The target is YhbY, an RNA-binding protein involved in ribosome assembly, from a Myxococcales bacterium. The site in question draws on helices, strands and loops, and mixes hydrophobic side chains with polar and charged ones. The binder is a nanobody.

The target sequence: MARPAAKKKPLEPLTGRQRKHLRGLGHHVEPIVQIGHQGLTDAVAKAVDEALEHHELIKVKVGKNAPDPDRPAIADQLKDRLRCHVVQTMGRVITLYREASDEERRTITLPAVRPDEPEEEE

The starting nanobody: QVQLVESGGGLVQPGGSLRLSCAASGSKYGLFLMGWYRQAPGEQRESVASMTILRVPKYADSVKGRFTISRDNAKNTVALQMNSLKPEDTAVYYCHAEQYSDFKLNDYWGQGTQVTVSS

Folding the sequences together gives this model.
Amino acid sequence: MARPAAKKKPLEPLTGRQRKHLRGLGHHVEPIVQIGHQGLTDAVAKAVDEALEHHELIKVKVGKNAPDPDRPAIADQLKDRLRCHVVQTMGRVITLYREASDEERRTITLPAVRPDEPEEEE
Amino acid sequence: QVQLVESGGGLVQPGGSLRLSCAASGSKYGLFLMGWYRQAPGEQRESVASMTILRVPKYADSVKGRFTISRDNAKNTVALQMNSLKPEDTAVYYCHAEQYSDFKLNDYWGQGTQVTVSS
Repeated sequence: MARPAAKKKPLEPLTGRQRKHLRGLGHHVEPIVQIGHQGLTDAVAKAVDEALEHHELIKVKVGKNAPDPDRPAIADQLKDRLRCHVVQTMGRVITLYREASDEERRTITLPAVRPDEPEEEE
Repeated sequence: QVQLVESGGGLVQPGGSLRLSCAASGSKYGLFLMGWYRQAPGEQRESVASMTILRVPKYADSVKGRFTISRDNAKNTVALQMNSLKPEDTAVYYCHAEQYSDFKLNDYWGQGTQVTVSS
């Protein structure tokens, strides 16, 4: 069954309260997989995309033998390629969030945006 | 290797209550989903209740309002409080868990515990 055409609206930035909420939810979550020496391949990206759709909040670990030891570069690739939020980068662990496109799969409710709360960068 | 150990099954009269418990050991990574399935003789195994590591529950329609799932992430345990039990709840109940490893979702099952609801 074909996936619906992707909407072209901008990805809304997370607020500080929302980011803190997601960090709390994920505190004890272990990484689902490790990115190895071949880096962010198409197969890895597809697996991460499916996991985000299924669970919305996941962690990925960057292995010591990954091609780019600069973890922000891999985090940026994940954010851009998968249109997801990077909630946190701590050591070799990247916490990712994306609201599921299938409403039936949505399990996370973010805190409401307060009118005067500034948007935060990743 | 993840191993699941259930407890709390038994024989109970209709309208009674039981609490099932399941402890996971050997987990290298977080258990994204823990829950309960049941299977009556001659029937397919069916989902009863599940709870994600984010503590979001899901219930089969036949048990909503009567069963409550809970989870302790620090101990990797899940429990099922079963109230207002009916004869049709009679089944072997299996603890179930899902864990990602190497980009694959792996299922783990307990050995099962018998729940019998009979007058």

Every structure and every effect on binding described here is computed, not measured. Residues are numbered sequentially along each chain, with no antibody numbering scheme. Each round makes one or two replacements in the best design so far, called the template, and is compared with it. The first template is the starting nanobody, which has no reliably predicted position on the target.

Round 1 makes Y100D and D102L in the nanobody's CDR3 loop, and the variant ranks worse. An aromatic ring gives way to an acid, and a nearby acid to a hydrophobic side chain. Neither design settles into a dependable pose, so there are no contacts to explain the difference.

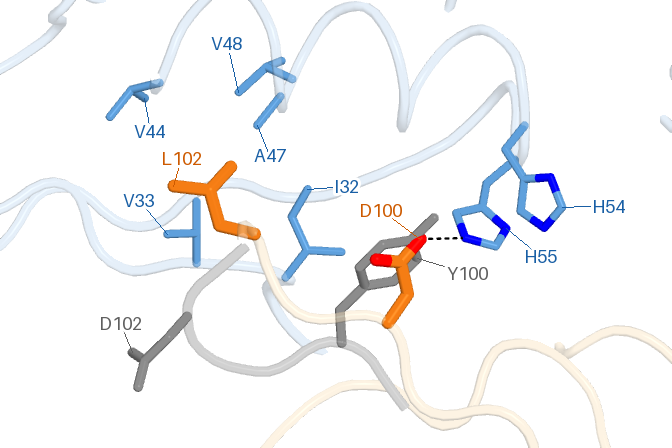
Y100D and D102L near target I32, V33, V44, A47, H54 and H55, with old side chains in gray, new ones in orange and target residues in blue. Each close-up shows one of several predicted models, with close polar atoms joined by dashes; the text follows the consensus of the predictions, so the two can differ.

Round 2 pairs G30Q in CDR1 with Y100W, and the result ranks far better. A well-defined complex appears. The binder's Q30 hydrogen-bonds to the backbone of target H28 and E30 and lies against V29 and E30, supplying a side chain where glycine had none. The binder's W100 rests on target I32, E50, A51 and H55, and hydrogen-bonds to H55.

Tryptophan offers a broad ring and an NH donor, which plausibly suits this partly hydrophobic, partly polar patch. The two replacements arrive together, so the credit cannot be divided, and both enter the template.

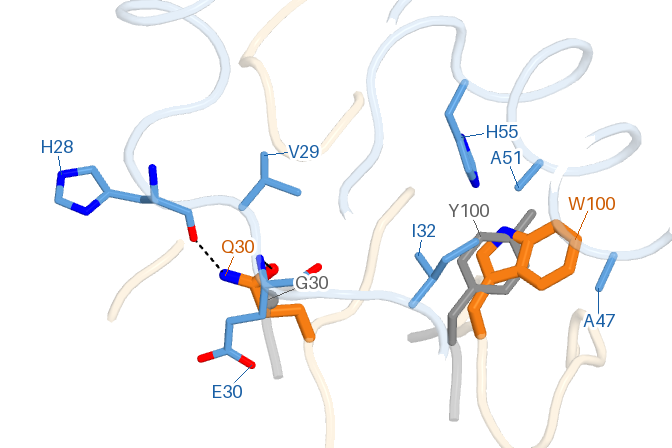
G30Q and Y100W with target H28, V29, E30, I32, A51 and H55.

In round 3, E98L and F103D are predicted to destabilize the complex greatly. In the template, binder E98 hydrogen-bonds to target H54, while binder F103 covers target V33, V44 and A47. Leucine cannot make that bond, and aspartate brings a charge to a hydrophobic patch. Either could be why the variant has no reliable pose.

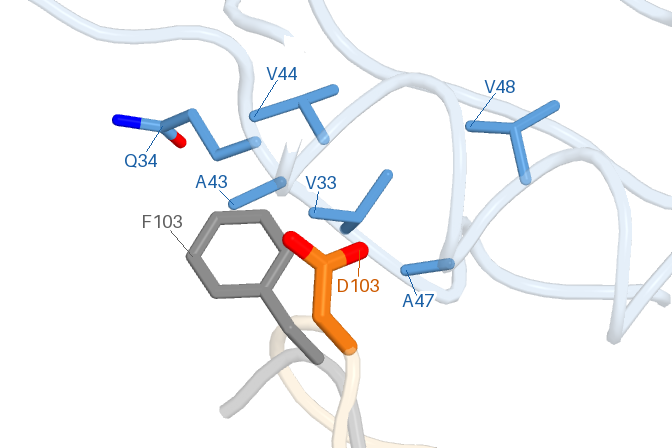
F103D, laid onto the template's pose, near target V33, Q34, V44 and A47.

Round 4 tries Q30N alone, which ranks far lower. Asparagine keeps the amide but is one methylene shorter, and the nanobody can no longer be placed with confidence. The likely reason is reach: glutamine seems to have the length needed to meet the backbone of target H28 and E30.

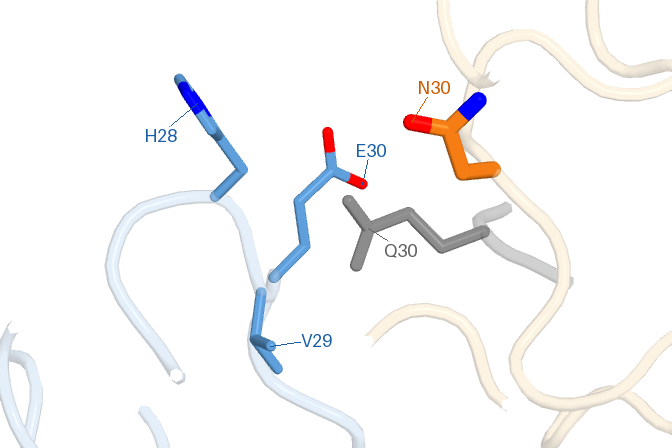
Q30N, laid onto the template's pose, beside target H28, V29 and E30.

Round 5 combines I53W in CDR2 with F103Y and is far inferior by the score. The binder's I53 only grazes target V29, and tryptophan may be too bulky there. Tyrosine, meanwhile, adds a hydroxyl to the ring facing target V33, V44 and A47. With no trustworthy pose for the variant, the cause stays open.

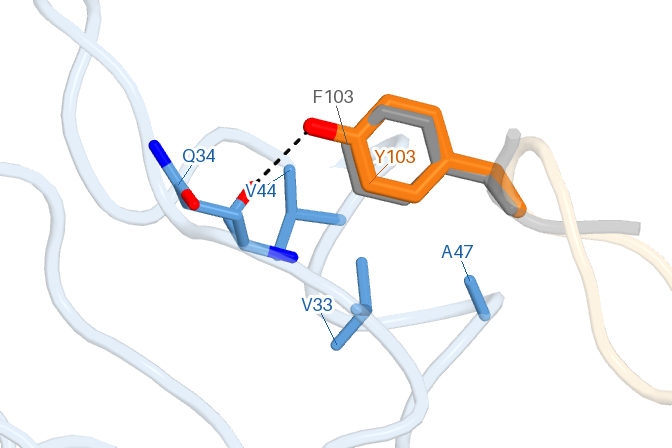
F103Y next to target V33, Q34, V44 and A47.

Round 6 brings two CDR2 replacements, L54E and K58R, which are predicted to diminish binding sharply. The binder's L54 sits among target L25, L57 and I108, and its K58 hydrogen-bonds to the backbone of target E104. Burying a carboxylate in that hydrophobic cluster would be costly and could explain why the pose becomes uncertain, though the larger head of arginine may contribute.

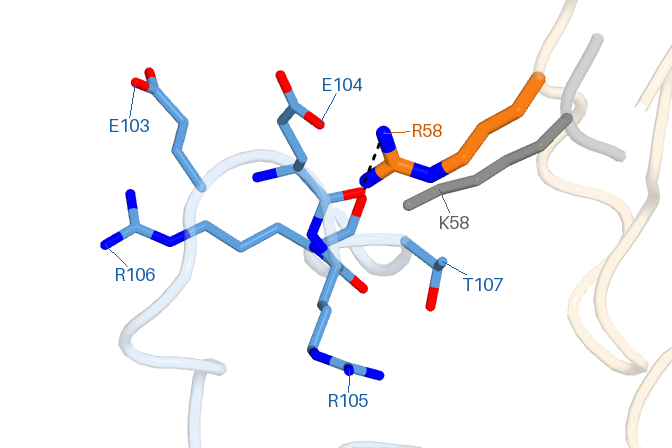
K58R alongside target residues E103 to T107.

With Q30H and W100I, round 7 ranks far worse. Histidine is a rigid substitute for the glutamine that reaches the backbone of target H28 and E30. Isoleucine has neither tryptophan's wide face nor its donor for target H55. Both sets of contacts are probably disturbed, and no clear pose emerges.

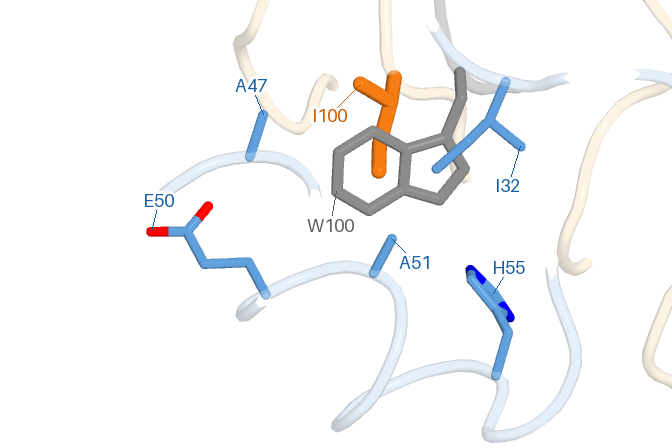
W100I among target I32, A47, E50, A51 and H55.

Round 8 introduces E98M and F103I, and the design ranks far lower. Methionine gives up the carboxylate that bonds to target H54. Isoleucine remains hydrophobic, but presents a different shape to target V33, V44 and A47. The placement is unreliable, as in round 3, and the shared loss of binder E98 makes that residue a suspect without proving the case.

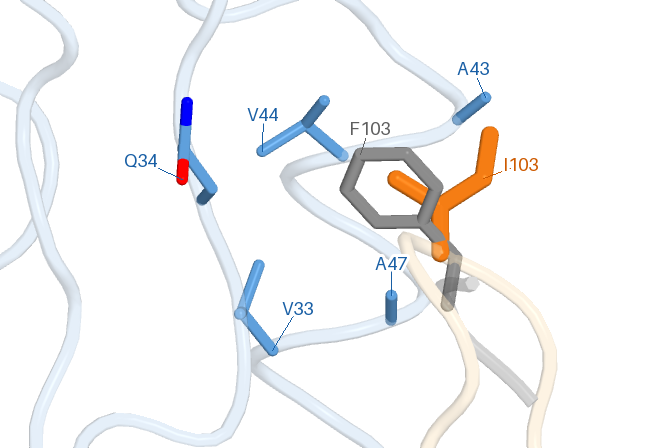
F103I facing target V33, Q34, A43, V44 and A47.

Round 9 installs F103R and L105R, and the ranking stays about level. The binder's R103 keeps contact with target V33 and A47 but not V44. Its R105 lies against target H54, as the leucine did, and adds a salt bridge to target E50. Binder E98 also gains a hydrogen bond to target H55.

The new polar contacts may only repay the cost of drawing charged groups out of water and losing some hydrophobic cover. The template stays as it is, but position 103 evidently can do without an aromatic ring.

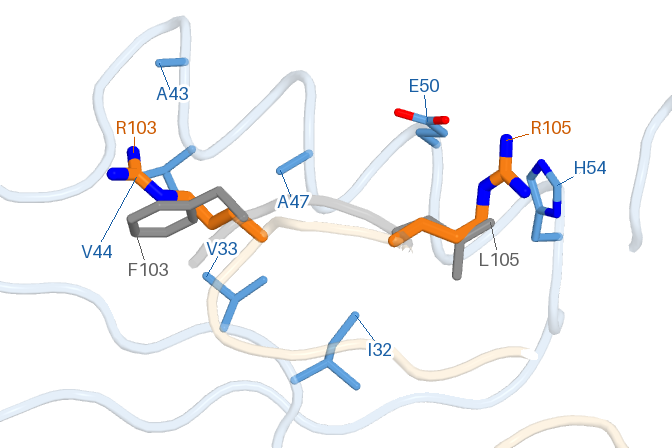
F103R and L105R with target V33, V44, A47, E50 and H54.

In round 10, Q30Y and F32H are predicted to destabilize the complex severely. The binder's F32 nestles against target V29, I32 and H55, a largely hydrophobic surface that may suit histidine less well. Tyrosine at binder position 30 removes the amide that bonds to the target backbone. The variant has no settled pose to tell these effects apart.

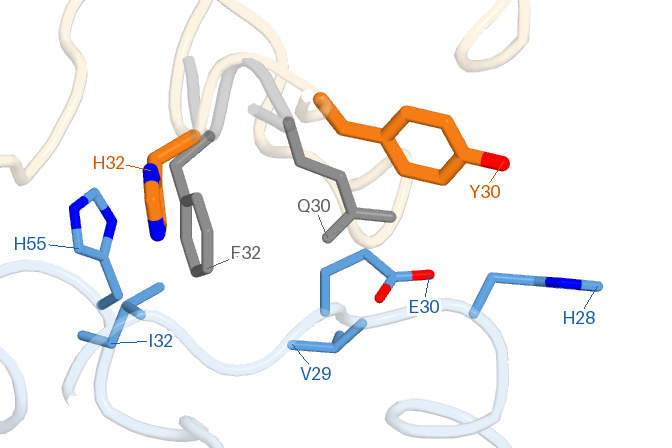
Q30Y and F32H near target H28, V29, E30, I32 and H55.

Round 11, with I53S and E98R, is far inferior by the score. Serine sacrifices only a glancing contact with target V29, whereas arginine reverses the charge of the binder residue that bonds to target H54. The reversal looks the likelier reason that the pose is lost, although it is not tested alone.

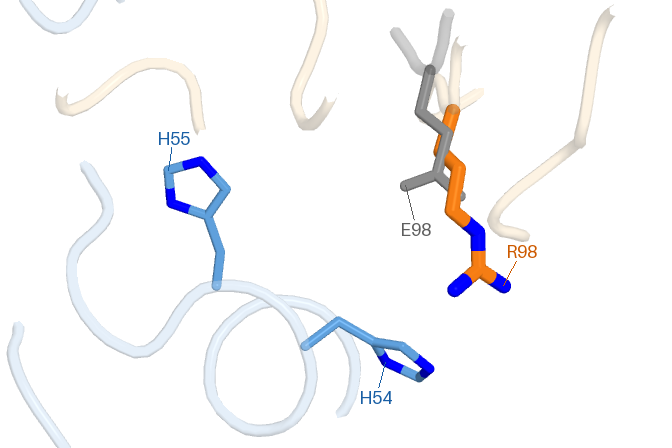
E98R beside target H54 and H55.

Round 12 makes the single replacement F103N, and it ranks better. Asparagine stays against target V33, lets go of V44 and A47, and forms a hydrogen bond to the backbone of target Q34. A well-placed bond to this strand appears to be worth more than the ring's wider hydrophobic contact. Aspartate is similar in size, but its side chain cannot donate a hydrogen bond, and in round 3 it came with a second replacement. F103N joins the template.

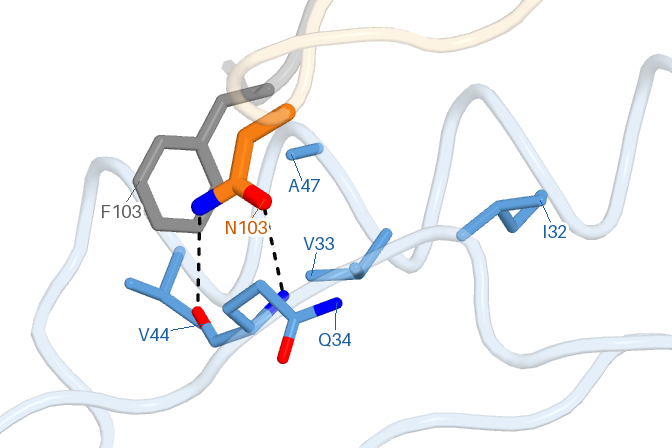
F103N with target I32, V33, Q34, V44 and A47.

Round 13 couples Q30N with F32Y and ranks worse. The binder's Y32 keeps the phenylalanine's contacts with target V29, I32 and H55, and adds a hydrogen bond to the backbone of target L57. Binder N30, however, merely brushes target E30, P31 and I32, without glutamine's backbone bonds. Binder K58 also loses a bond to the backbone of target R106. The losses seem to outweigh whatever the tyrosine offers.

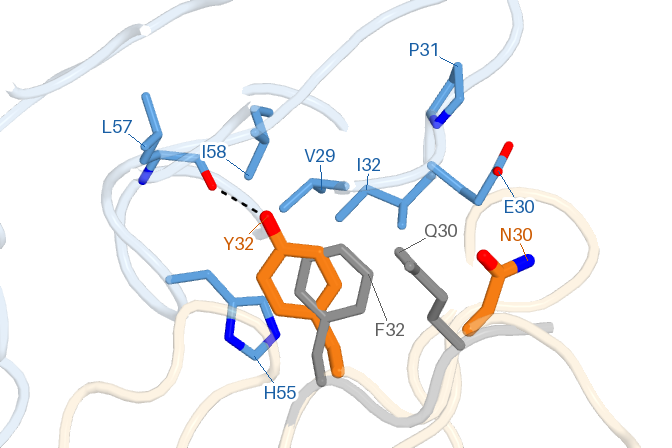
Q30N and F32Y among target V29, E30, P31, I32, H55 and L57.

In round 14, F32M and V56L are predicted to boost binding greatly. The binder's M32 touches the same target residues as the ring did, V29, I32 and H55, and its flexible chain may fit them more comfortably. Binder L56 keeps the valine's contact with target T107 and extends to I108.

There are shifts elsewhere too: binder W100 now touches target V33, and binder K58 trades a backbone bond at target E104 for one at E103. This suggests a small resettling of the whole interface, which cannot be assigned to either replacement alone. Both are carried into the template.

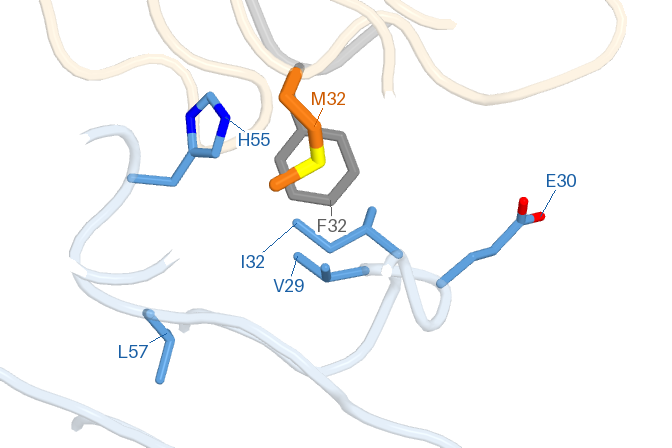
F32M against target V29, E30, I32, H55 and L57.

Round 15 tests Q30N with P57A, and the pair ranks lower. Binder position 57 makes no lasting contact with the target as either proline or alanine. Binder N30 loses the bonds to the backbone of target H28 and E30, keeping only a faint touch on E30. That agrees with the reach argument from round 4, though removing a proline could also loosen CDR2.

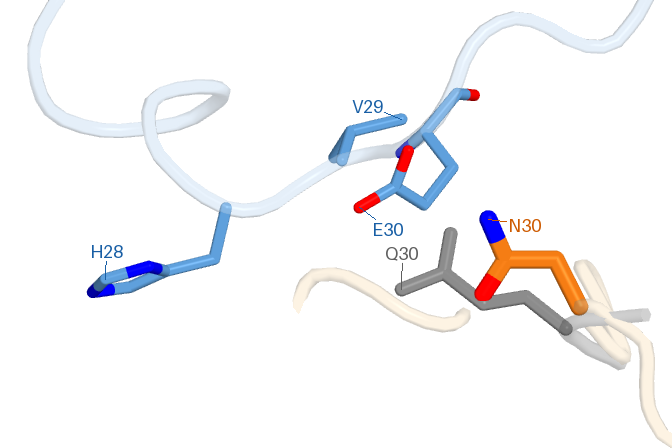
Q30N next to target H28, V29 and E30.

Round 16 makes L54I, which leaves predicted binding essentially unchanged. Isoleucine holds on to target L25 and I108 but no longer meets target L57. This cluster seems to tolerate a different branching pattern in a hydrophobic side chain of the same size. The template keeps its leucine.

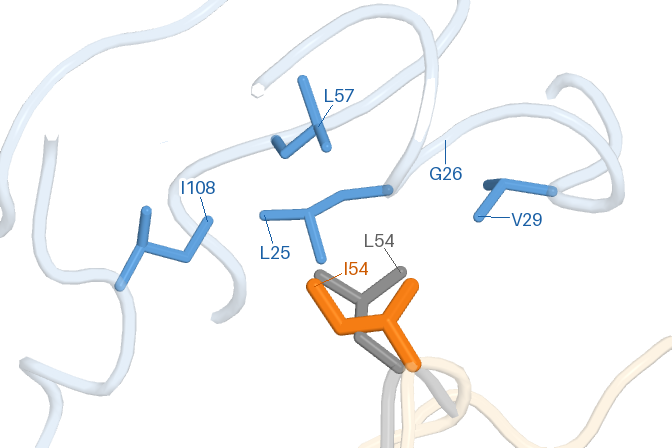
L54I with target L25, G26, V29, L57 and I108.

The replacements in round 17 are L56Y and E98Y, and together they rank far worse. In the template, binder L56 lies on target T107 and I108, and binder E98 now rests against target H55. A tyrosine ring could crowd either spot, and the acid is removed again, but the pose is too uncertain to show what matters most.

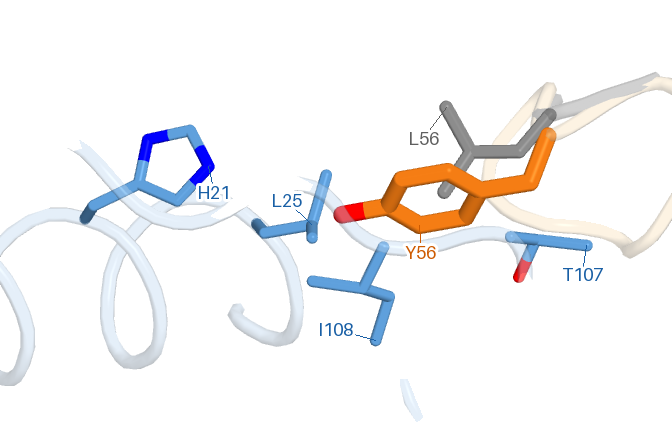
L56Y, laid onto the template's pose, near target H21, L25, T107 and I108.

Round 18 makes Q30P and L105V, which are predicted to diminish binding by a large margin. Binder V105 still touches target H54, but P30 has no persistent contact in place of the glutamine's backbone bonds. Binder M32 loses target V29, and binder W100 loses both its packing and its hydrogen bond with target H55, while gaining a bond to the backbone of target I32. The contacts point toward the proline, though the valine cannot be cleared. The template is unchanged.

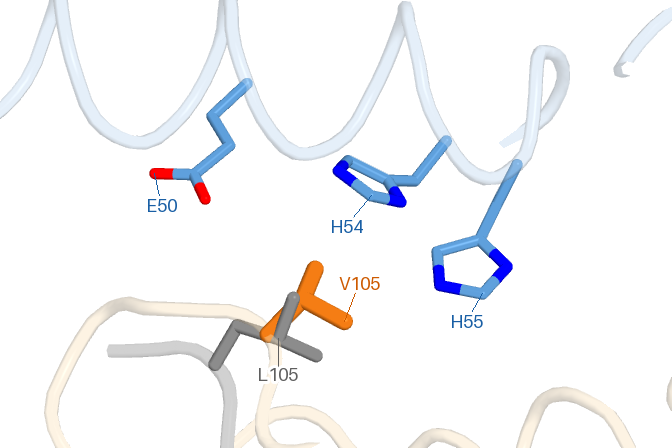
L105V beside target E50, H54 and H55.

The best design overall is the template from round 14. It carries G30Q, F32M, V56L, Y100W and F103N, ranks far better than the starting nanobody, and has a confidently predicted interface.

Its sequence: QVQLVESGGGLVQPGGSLRLSCAASGSKYQLMLMGWYRQAPGEQRESVASMTILRLPKYADSVKGRFTISRDNAKNTVALQMNSLKPEDTAVYYCHAEQWSDNKLNDYWGQGTQVTVSS

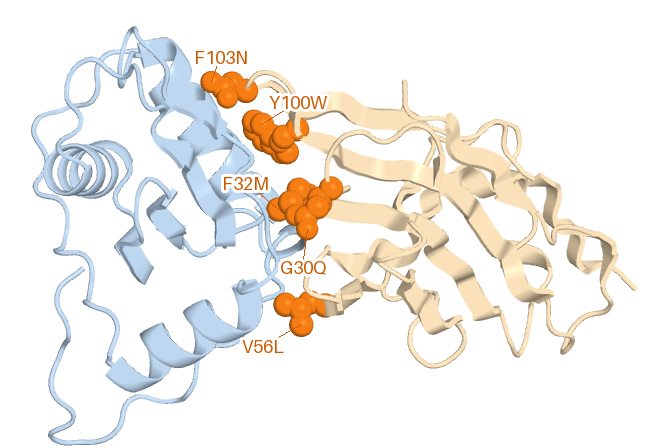
The whole final complex, with the target in pale blue, the binder in pale orange and the side chains that differ from the start as orange spheres.

For this target, the predictions favor a binder that combines hydrogen bonds to the target's backbone with well-fitted hydrophobic contacts. The clearest evidence, from single replacements, is for two amides: glutamine at binder position 30, reaching target H28 and E30, and asparagine at 103, bonding to target Q34. Between them, the favored design has tryptophan at binder position 100 and methionine at 32, both on target I32 and H55, although each was introduced with a partner.

In CDR2, the predictions favor medium-sized aliphatic side chains: leucine or isoleucine at 54 for target L25 and I108, and leucine at 56 for target T107 and I108. Binder T52 also touches target T107, and binder K58 bonds to the backbone of target E103 and R106. In CDR3, binder L105 covers target H54, and E98 is worth keeping beside the target's histidines, since every variant without it ranks far lower, albeit always with a second replacement.

The predictions argue against shortening the glutamine at binder position 30 and, less directly, against a ring there, a charge at 54 or a smaller side chain at 100. An extra salt bridge or hydrogen bond is no guarantee of a higher rank when existing contacts are given up along the way.